# Side-chain substitutions in a nanobody against a streptococcal XRE family protein

Our target is a putative transcriptional regulator of the XRE family, from Streptococcus.

Target sequence: MALDQFVAERIQTLRKDFHLTQEQLAEAAGLDVSSIAKIERGERSNIKVNTLEKIVDAFGLSMSTFFQQHVHDKDENASNDLSFEKFQKTLLRLSPEKRKEYLKLFEAIVNVESMQY

Starting nanobody, numbered sequentially along the chain: EVQLVESGGGLVQPGGSLTLSCAASGFISNPGWEAWYRQAPGKKRELVAGILLGRYTSYDDSVKGRFTISRDNAKNSVYLQMNSLRAEDTAVYYCARAVDRGFRGYVWVWGQGTLVTVSS

Computed backbone of the complex, before any changes:
């Protein structure tokens, strides 16, 4: 997926999750009233970094969180959330080199290419 | 760790009013998205009202004009003023906050819920 398409889809997903109209988000971000609509429709594929920063700030999120996909957490039980946090903390106790090796291995296992549904 | 505590639920007659409060504790540097959801027996949890950055409000159509969400920044608390209550407003009301967790993106933090019963 191209970055501009990902950004447009991510903005739309978050906006709907936070129950905002495109006009409400544009106002919160200090942008022209039609700006969010144009971005979501793909009419503004070359978004300036500062414009993206304003939109992300309007959600009250960090830029790193904006680029994470976590919509599935919305419907998961609390025990799944705790298990993931415990796993994350375990990984953070490792040396940076070991953590990188385990994450590479885990990514290979989870990668669905060999498990094509 | 962020914790949310609801209060103000109870039994009220149709046409009555109730104010729900949600106090947040723990480190919170940015209000972000704060909301009230409700769940009636046998139904999915649904949005009632939300407020973004303490300023930009959103309401479910069924409660527009009757309910008002507001925030007190000094108390780090969110309120839901409910007026002209109807039997269909009977539900467990939950406050929720989207909290930035970095690596995991954002997570929903929920209160335990407060029961509102609208009945004669």
């Amino acid at each position: 997926m191209a970055l501009d398409q990902f950004v447009a889809e991510r903005i739309q997903t978050l906006r709907k999750d936070f129950h905002l109209t495109q006009e409400q988000l544009a106002e919160a971000a200090g942008l022209d009233v039609s700006s969010i609509a144009k971005i979501e429709r793909g009419e503004r594929s070359n978004i300036k970094v500062n414009t993206l920063e304003k939109i992300v700030d309007a959600f009250g999120l960090s830029m790193s969180t904006f680029f994470q996909q976590h919509v599935h957490d919305k419907d998961e039980n609390a025990s799944n959330d705790l298990s993931f946090e415990k796993f994350q903390k375990t990984l953070l106790r490792l040396s940076p080199e070991k953590r990188k090796e385990y994450l590479k291995l885990f990514e290979a296992i989870v990668n669905v290419e060999s498990m094509q549904y | 760790e962020v914790q949310l505590v609801e209060s103000g639920g109870g039994l009220v007659q149709p046409g009555g009013s109730l104010t729900l409060s949600c106090a947040a504790s723990g480190f919170i540097s940015n209000p972000g998205w704060e909301a009230w959801y409700r769940q009636a027996p046998g139904k999915k949890r649904e949005l009632v009202a939300g407020i973004l950055l303490g300023r930009y409000t959103s309401y479910d159509d069924s409660v527009k004009g009757r309910f008002t969400i507001s925030r007190d920044n000094a108390k780090n608390s969110v309120y839901l003023q409910m007026n002209s209550l109807r039997a269909e407003d009977t539900a467990v009301y939950y406050c929720a906050r989207a909290v930035d967790r970095g690596f995991r993106g954002y997570v929903w933090v929920w209160g335990q819920g407060t029961l509102v019963t609208v009945s004669s």

Every structure and binding outcome here is a computational prediction, and none has been measured.

## 1. Y to T at position 106

We begin in CDR3, where the binder's Y106 lies against target L14, F18, L61, T65 and H70. It hydrogen-bonds to target D17 and, through its backbone, to H70.

Threonine here weakens predicted affinity, so the starting design remains our parent, the best design so far. The variant cannot be placed reliably on the target. Threonine is probably too short to cover the largely hydrophobic patch beneath the ring.

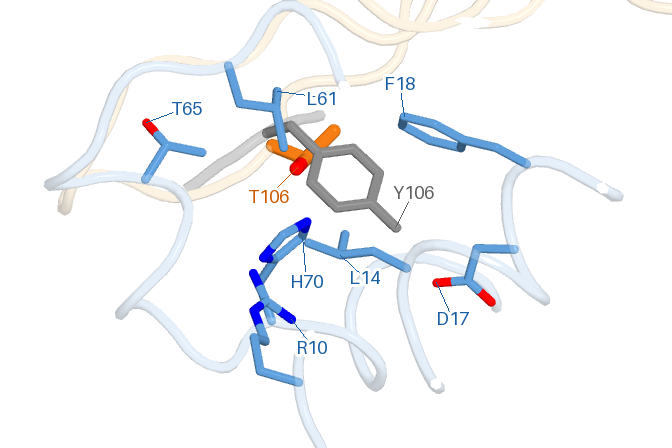
Y (gray) to T (orange) at position 106, laid onto the parent's pose, with target residues including L14, D17, F18 and L61 in blue. Here and below, any dashes link polar atoms that lie close in one sampled model; the text counts only contacts that most of the models share.

## 2. Y to V at position 56

In CDR2, the binder's Y56 rests on E27 and A28 of a target helix. We evaluate valine, and the predicted effect on binding is favorable.

V56 keeps target A28 and meets Q24 in place of E27. A compact, branched side chain may fit this helix face more easily than a ring. We carry V56 forward.

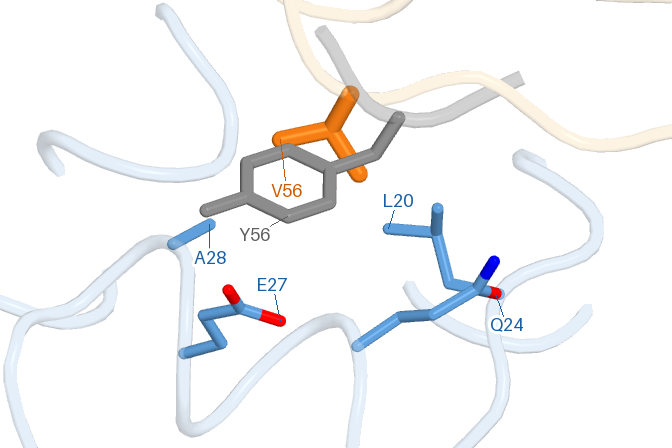
Y to V at position 56, beside target L20, Q24, E27 and A28.

## 3. N to R at position 30

The binder's N30, in CDR1, has no lasting contact with the target. Swapped into the parent, arginine does little to modelled binding.

R30 does form a salt bridge with target D57 and touches G60. An exposed charge pair may only just repay the cost of shedding water and ordering a long side chain. We keep N30.

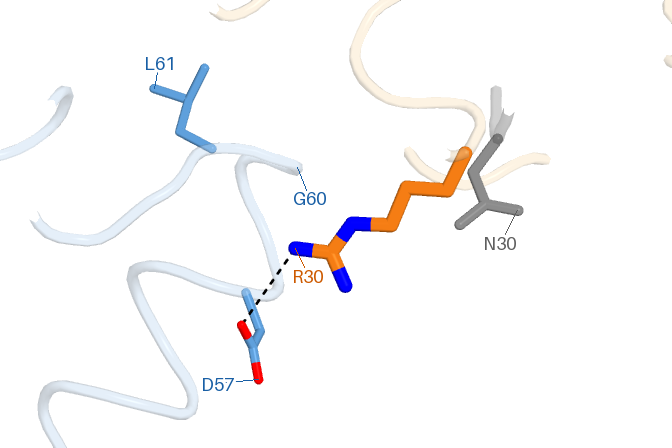
N to R at position 30, near target D57, G60 and L61.

## 4. F to L at position 103

Back in CDR3, F103 leans on target F84 and Q88, and its backbone hydrogen-bonds to Q68. With leucine, predicted binding is on par with the parent.

L103 only grazes target S64 and Q68, which suggests that the ring's contacts contribute little. The parent keeps F103.

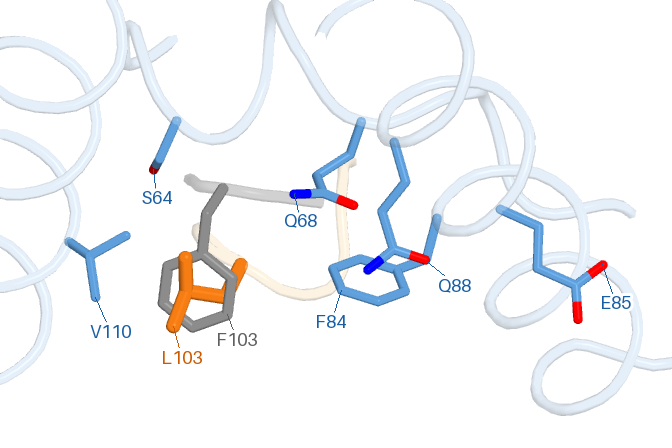
F to L at position 103, with target S64, Q68, F84 and Q88.

## 5. W to F at position 33

The binder's W33, in CDR1, sits against target F18 and H19. In models of the complex, the phenylalanine variant binds about as favorably as the parent.

F33 reaches the same target residues, so the smaller ring appears sufficient in this setting. With nothing gained, W33 stays.

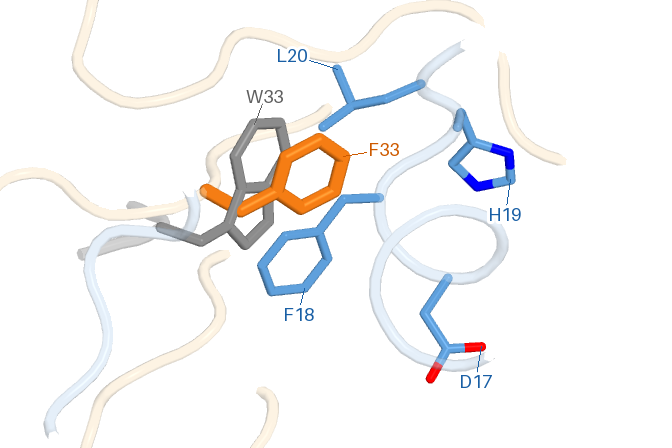
W to F at position 33, next to target F18 and H19.

## 6. Y to S at position 106

In the current parent, Y106 covers target L14, F18 and L61 and hydrogen-bonds to D17. Serine lowers the expected affinity, and we keep tyrosine.

No dependable bound arrangement emerges. Like threonine, serine offers a hydroxyl without tyrosine's reach or broad nonpolar face, and that is apparently not enough.

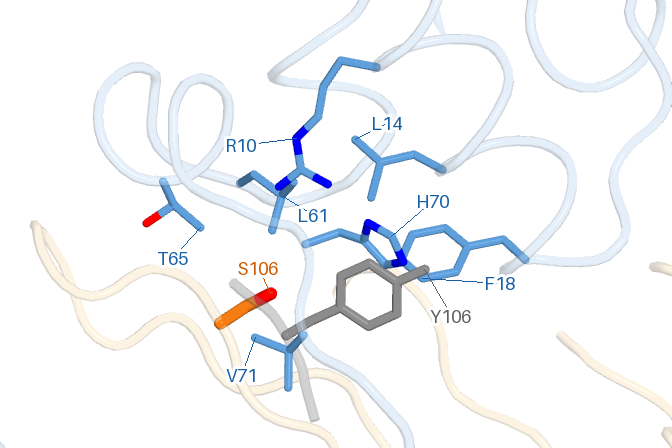
Y to S at position 106, with target L14, F18, L61 and T65.

## 7. G to Y at position 32

The binder's G32, in CDR1, just brushes target F59. When we evaluate tyrosine here, the binding prediction is unfavorable.

The model settles on no convincing pose, so we have no new contacts to inspect. There may be no room for a ring, or the loop may need glycine's backbone freedom. G32 stays.

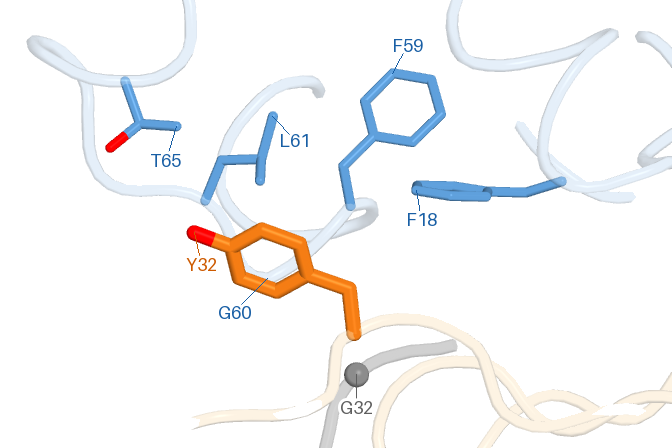
G to Y at position 32, near target F18, F59, G60 and L61.

## 8. V to Y at position 107

The binder's V107, in CDR3, has no steady partner on the target. Putting tyrosine into the parent leaves computed binding about where it was.

Y107 finds no partner either, which probably explains the indifference. Elsewhere, binder R101 loses its salt bridge to target E85 at no evident net cost. We retain V107.

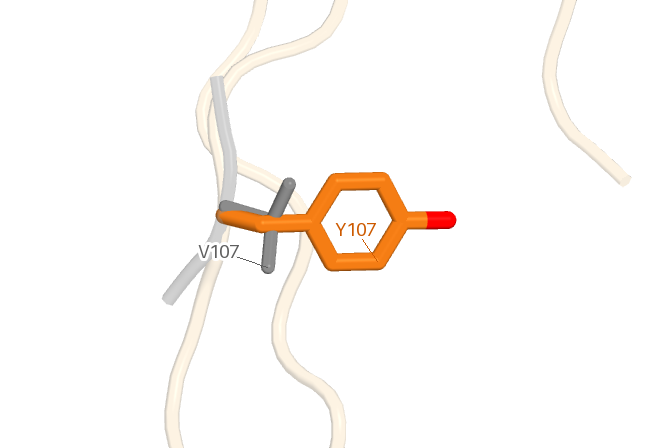
V to Y at position 107, with the parent laid onto the variant's pose and no target residue close enough to draw.

## 9. L to F at position 53

In CDR2, L53 presses against target A58. Phenylalanine is predicted to make the binder inferior to the parent, so we do not adopt it.

This variant has no trustworthy placement on the target. A plausible reading is that a larger, rigid side chain crowds the helix around target A58.

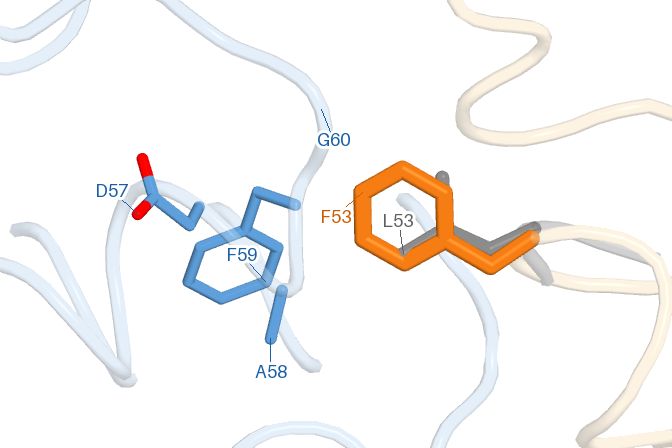
L to F at position 53, with target D57, A58, F59 and G60.

## 10. W to I at position 33

We return to the binder's W33 and its partners, target F18 and H19. The modelled isoleucine variant binds roughly as well as the parent.

I33 holds only F18. Binder L52 trades target F59 for A28, R55 hydrogen-bonds to the A28 backbone, and V56 gains E27. Meanwhile, binder S58 loses its bond to the target H19 backbone, and F103 leaves F84. These shifts may cancel out. We keep W33.

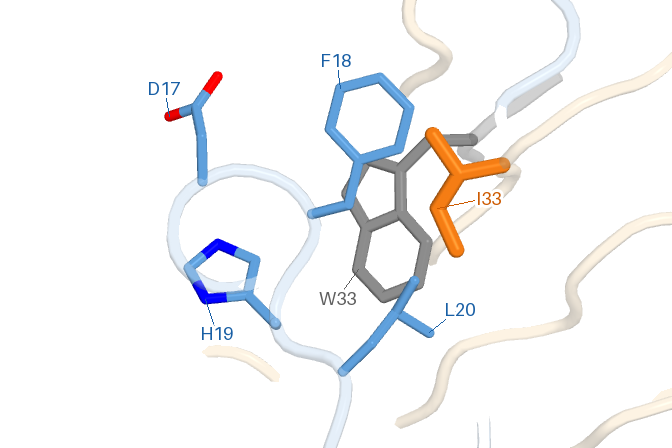
W to I at position 33, beside target D17, F18, H19 and L20.

## 11. A to V at position 98

At the base of CDR3, A98 touches target F18. We try valine, and the computed verdict on binding is favorable.

V98 has the same partner, and its extra methyl groups probably fill the space beside that ring better. Binder Y106 gives up target F18 and its hydrogen bond to D17, so that bond seems dispensable. The parent now carries V56 and V98.

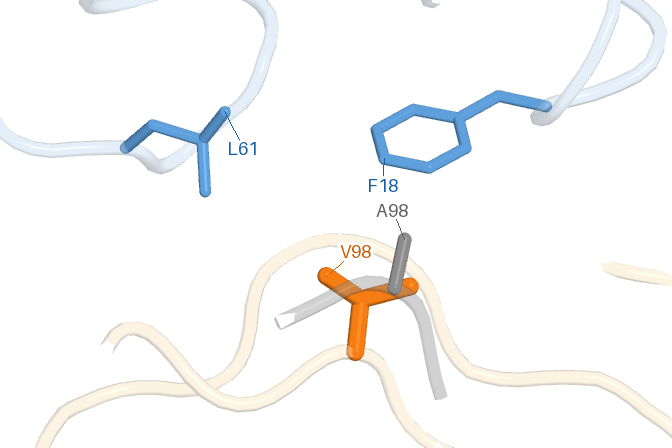
A to V at position 98, with target F18 and L61.

## 12. N to R at position 30

In this new parent, N30 still lacks a stable target contact. Swapping in arginine makes no appreciable difference to predicted binding.

R30 again pairs with target D57 and touches G60, now also hydrogen-bonding to the D57 backbone. Binder R104 gains target F84, while L53 loses G60. Extra polar contacts apparently need not add up to a benefit, and N30 stays.

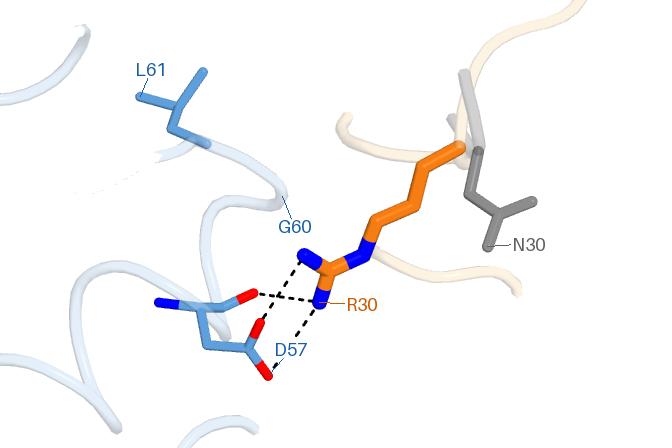
N to R at position 30, with the parent laid onto the variant's pose near target D57, G60 and L61.

## 13. Y to H at position 106

The binder's Y106 now rests on target L14, L61 and T65. With histidine, expected binding falls below the parent's.

H106 leaves those residues for target H70, which it touches and hydrogen-bonds through its own backbone. Binder R55 and V56 gain contacts with target A28, and L53 loses G60. Histidine's smaller, more polar ring probably suits the leucine patch poorly. We keep Y106.

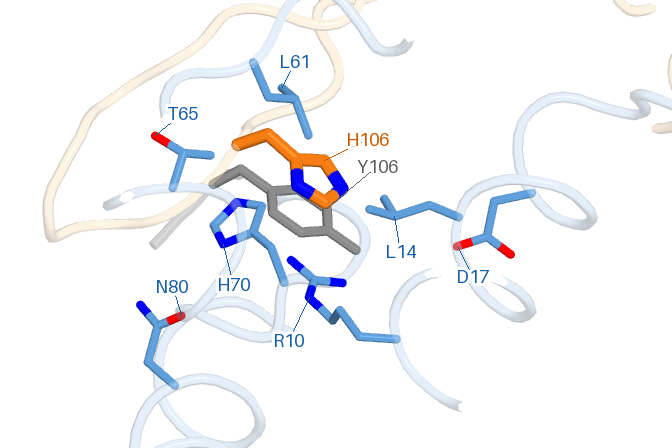
Y to H at position 106, among target L14, L61, T65 and H70.

## 14. V to I at position 56

In this parent, V56 only skims target L20 and A28. In the predicted complex, the isoleucine variant binds about as favorably as the parent.

I56 settles against target Q24 and A28, while binder L52 gains target L20 and L53 loses G60. The site seems to accept an extra carbon without rewarding it, so V56 remains.

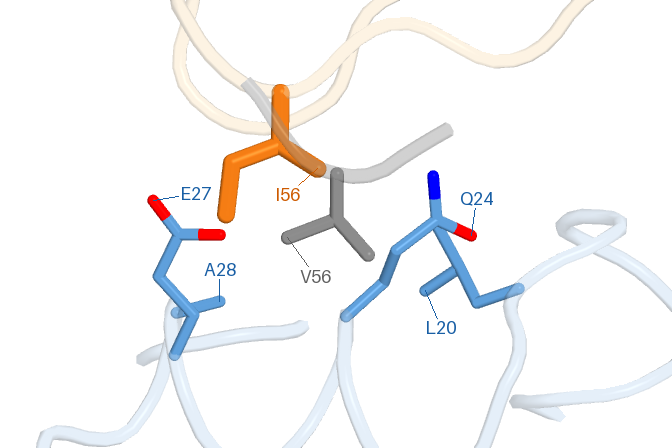
V to I at position 56, near target L20, Q24, E27 and A28.

## 15. W to F at position 33

The binder's W33 still contacts target F18 and H19, but now shares F18 with binder V98. Phenylalanine weakens predicted affinity, and we retain W33.

F33 touches only F18. Binder Y37 also stops packing against target H19, while Y106 regains its bond to D17. This substitution is neutral alongside A98, so its effect seems to depend on the neighbors. Losing H19 cannot be the whole explanation, because I33 loses it too without a penalty.

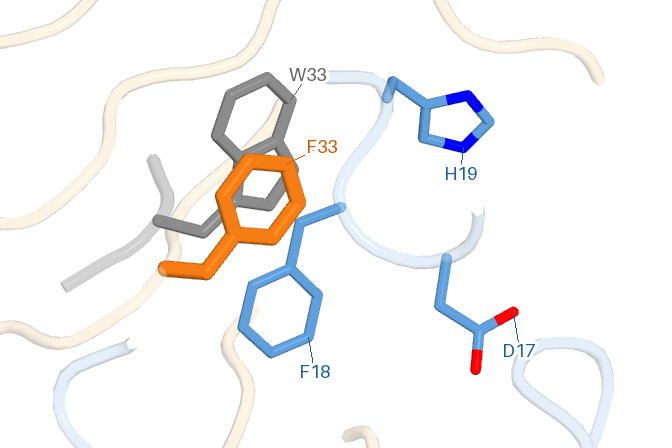
W to F at position 33, with target D17, F18 and H19.

## 16. V to F at position 56

Again we take the binder's V56, in light contact with target L20 and A28. For phenylalanine, the computed effect on binding is unfavorable.

F56 lies on target E27 and A28, as tyrosine does in the starting design. Binder T57 loses its backbone hydrogen bond to target Q24, and L53 loses G60. Both aromatic residues rank below valine, suggesting that a ring hinders the seating of CDR2. V56 stays.

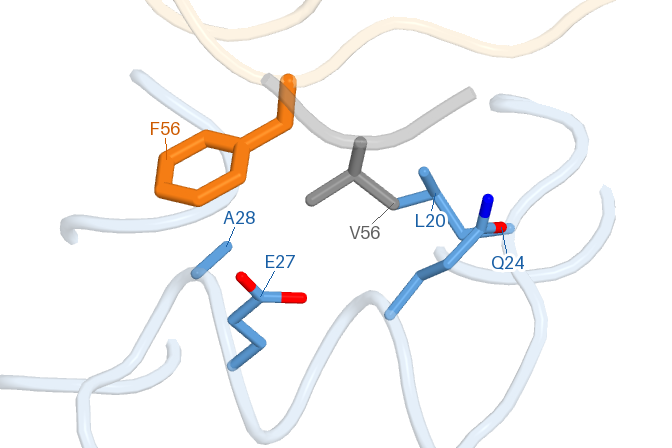
V to F at position 56, beside target Q24, E27 and A28.

## 17. L to G at position 53

The binder's L53 lies against target A58 and G60. Glycine is predicted to make the binder far superior to the parent, and we adopt it.

G53 scarcely reaches A58, but its neighbors rearrange. Binder L52 exchanges target F59 for L20 and A58, and R55 hydrogen-bonds to the target E27 backbone. Binder W33 loses target H19, and F103 loses its backbone bond to Q68. Less bulk, or a more flexible backbone, probably lets CDR2 settle better, which also fits the poor result with phenylalanine here.

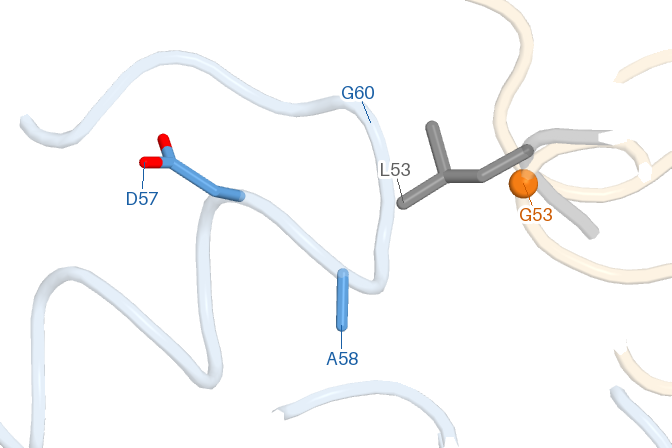
L to G at position 53, with target D57, A58 and G60.

## The resulting design and what this target wants

The best design combines Y to V at position 56, A to V at position 98 and L to G at position 53. Its predicted binding is far better than that of the starting design, although the modelled interface is only moderately certain.

Final sequence: EVQLVESGGGLVQPGGSLTLSCAASGFISNPGWEAWYRQAPGKKRELVAGILGGRVTSYDDSVKGRFTISRDNAKNSVYLQMNSLRAEDTAVYYCARVVDRGFRGYVWVWGQGTLVTVSS

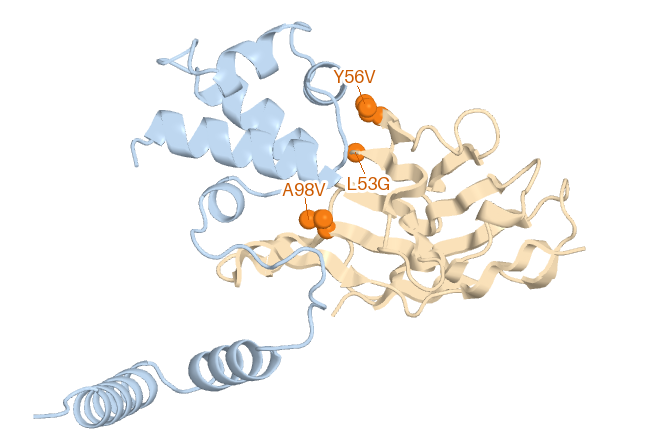
The whole final complex, with the target in pale blue, the binder in pale orange and the side chains that differ from the start as orange spheres.

The predictions favor nonpolar coverage of target L14, F18 and L61. Binder W33, L52, V98 and W108 gather around F18, with valine preferred to alanine at 98 and tryptophan the safer choice at 33. Binder Y106 covers target L14, L61, T65 and V71, and this position appears to need a large aromatic side chain.

Polar contacts surround that core, though no variant tests them directly. Binder Y37 and S58 hydrogen-bond to target H19, and binder D100 to target S62 and T65. The binder's R101 and R104 pair with target E85 and D81, respectively.

In CDR2, the predictions favor small residues: glycine at 53, and valine or isoleucine at 56, facing target Q24 and A28. They show no gain from arginine at binder position 30, leucine at 103 or tyrosine at 107. They argue against shrinking the binder's Y106, and against aromatic rings at its positions 32, 53 and 56.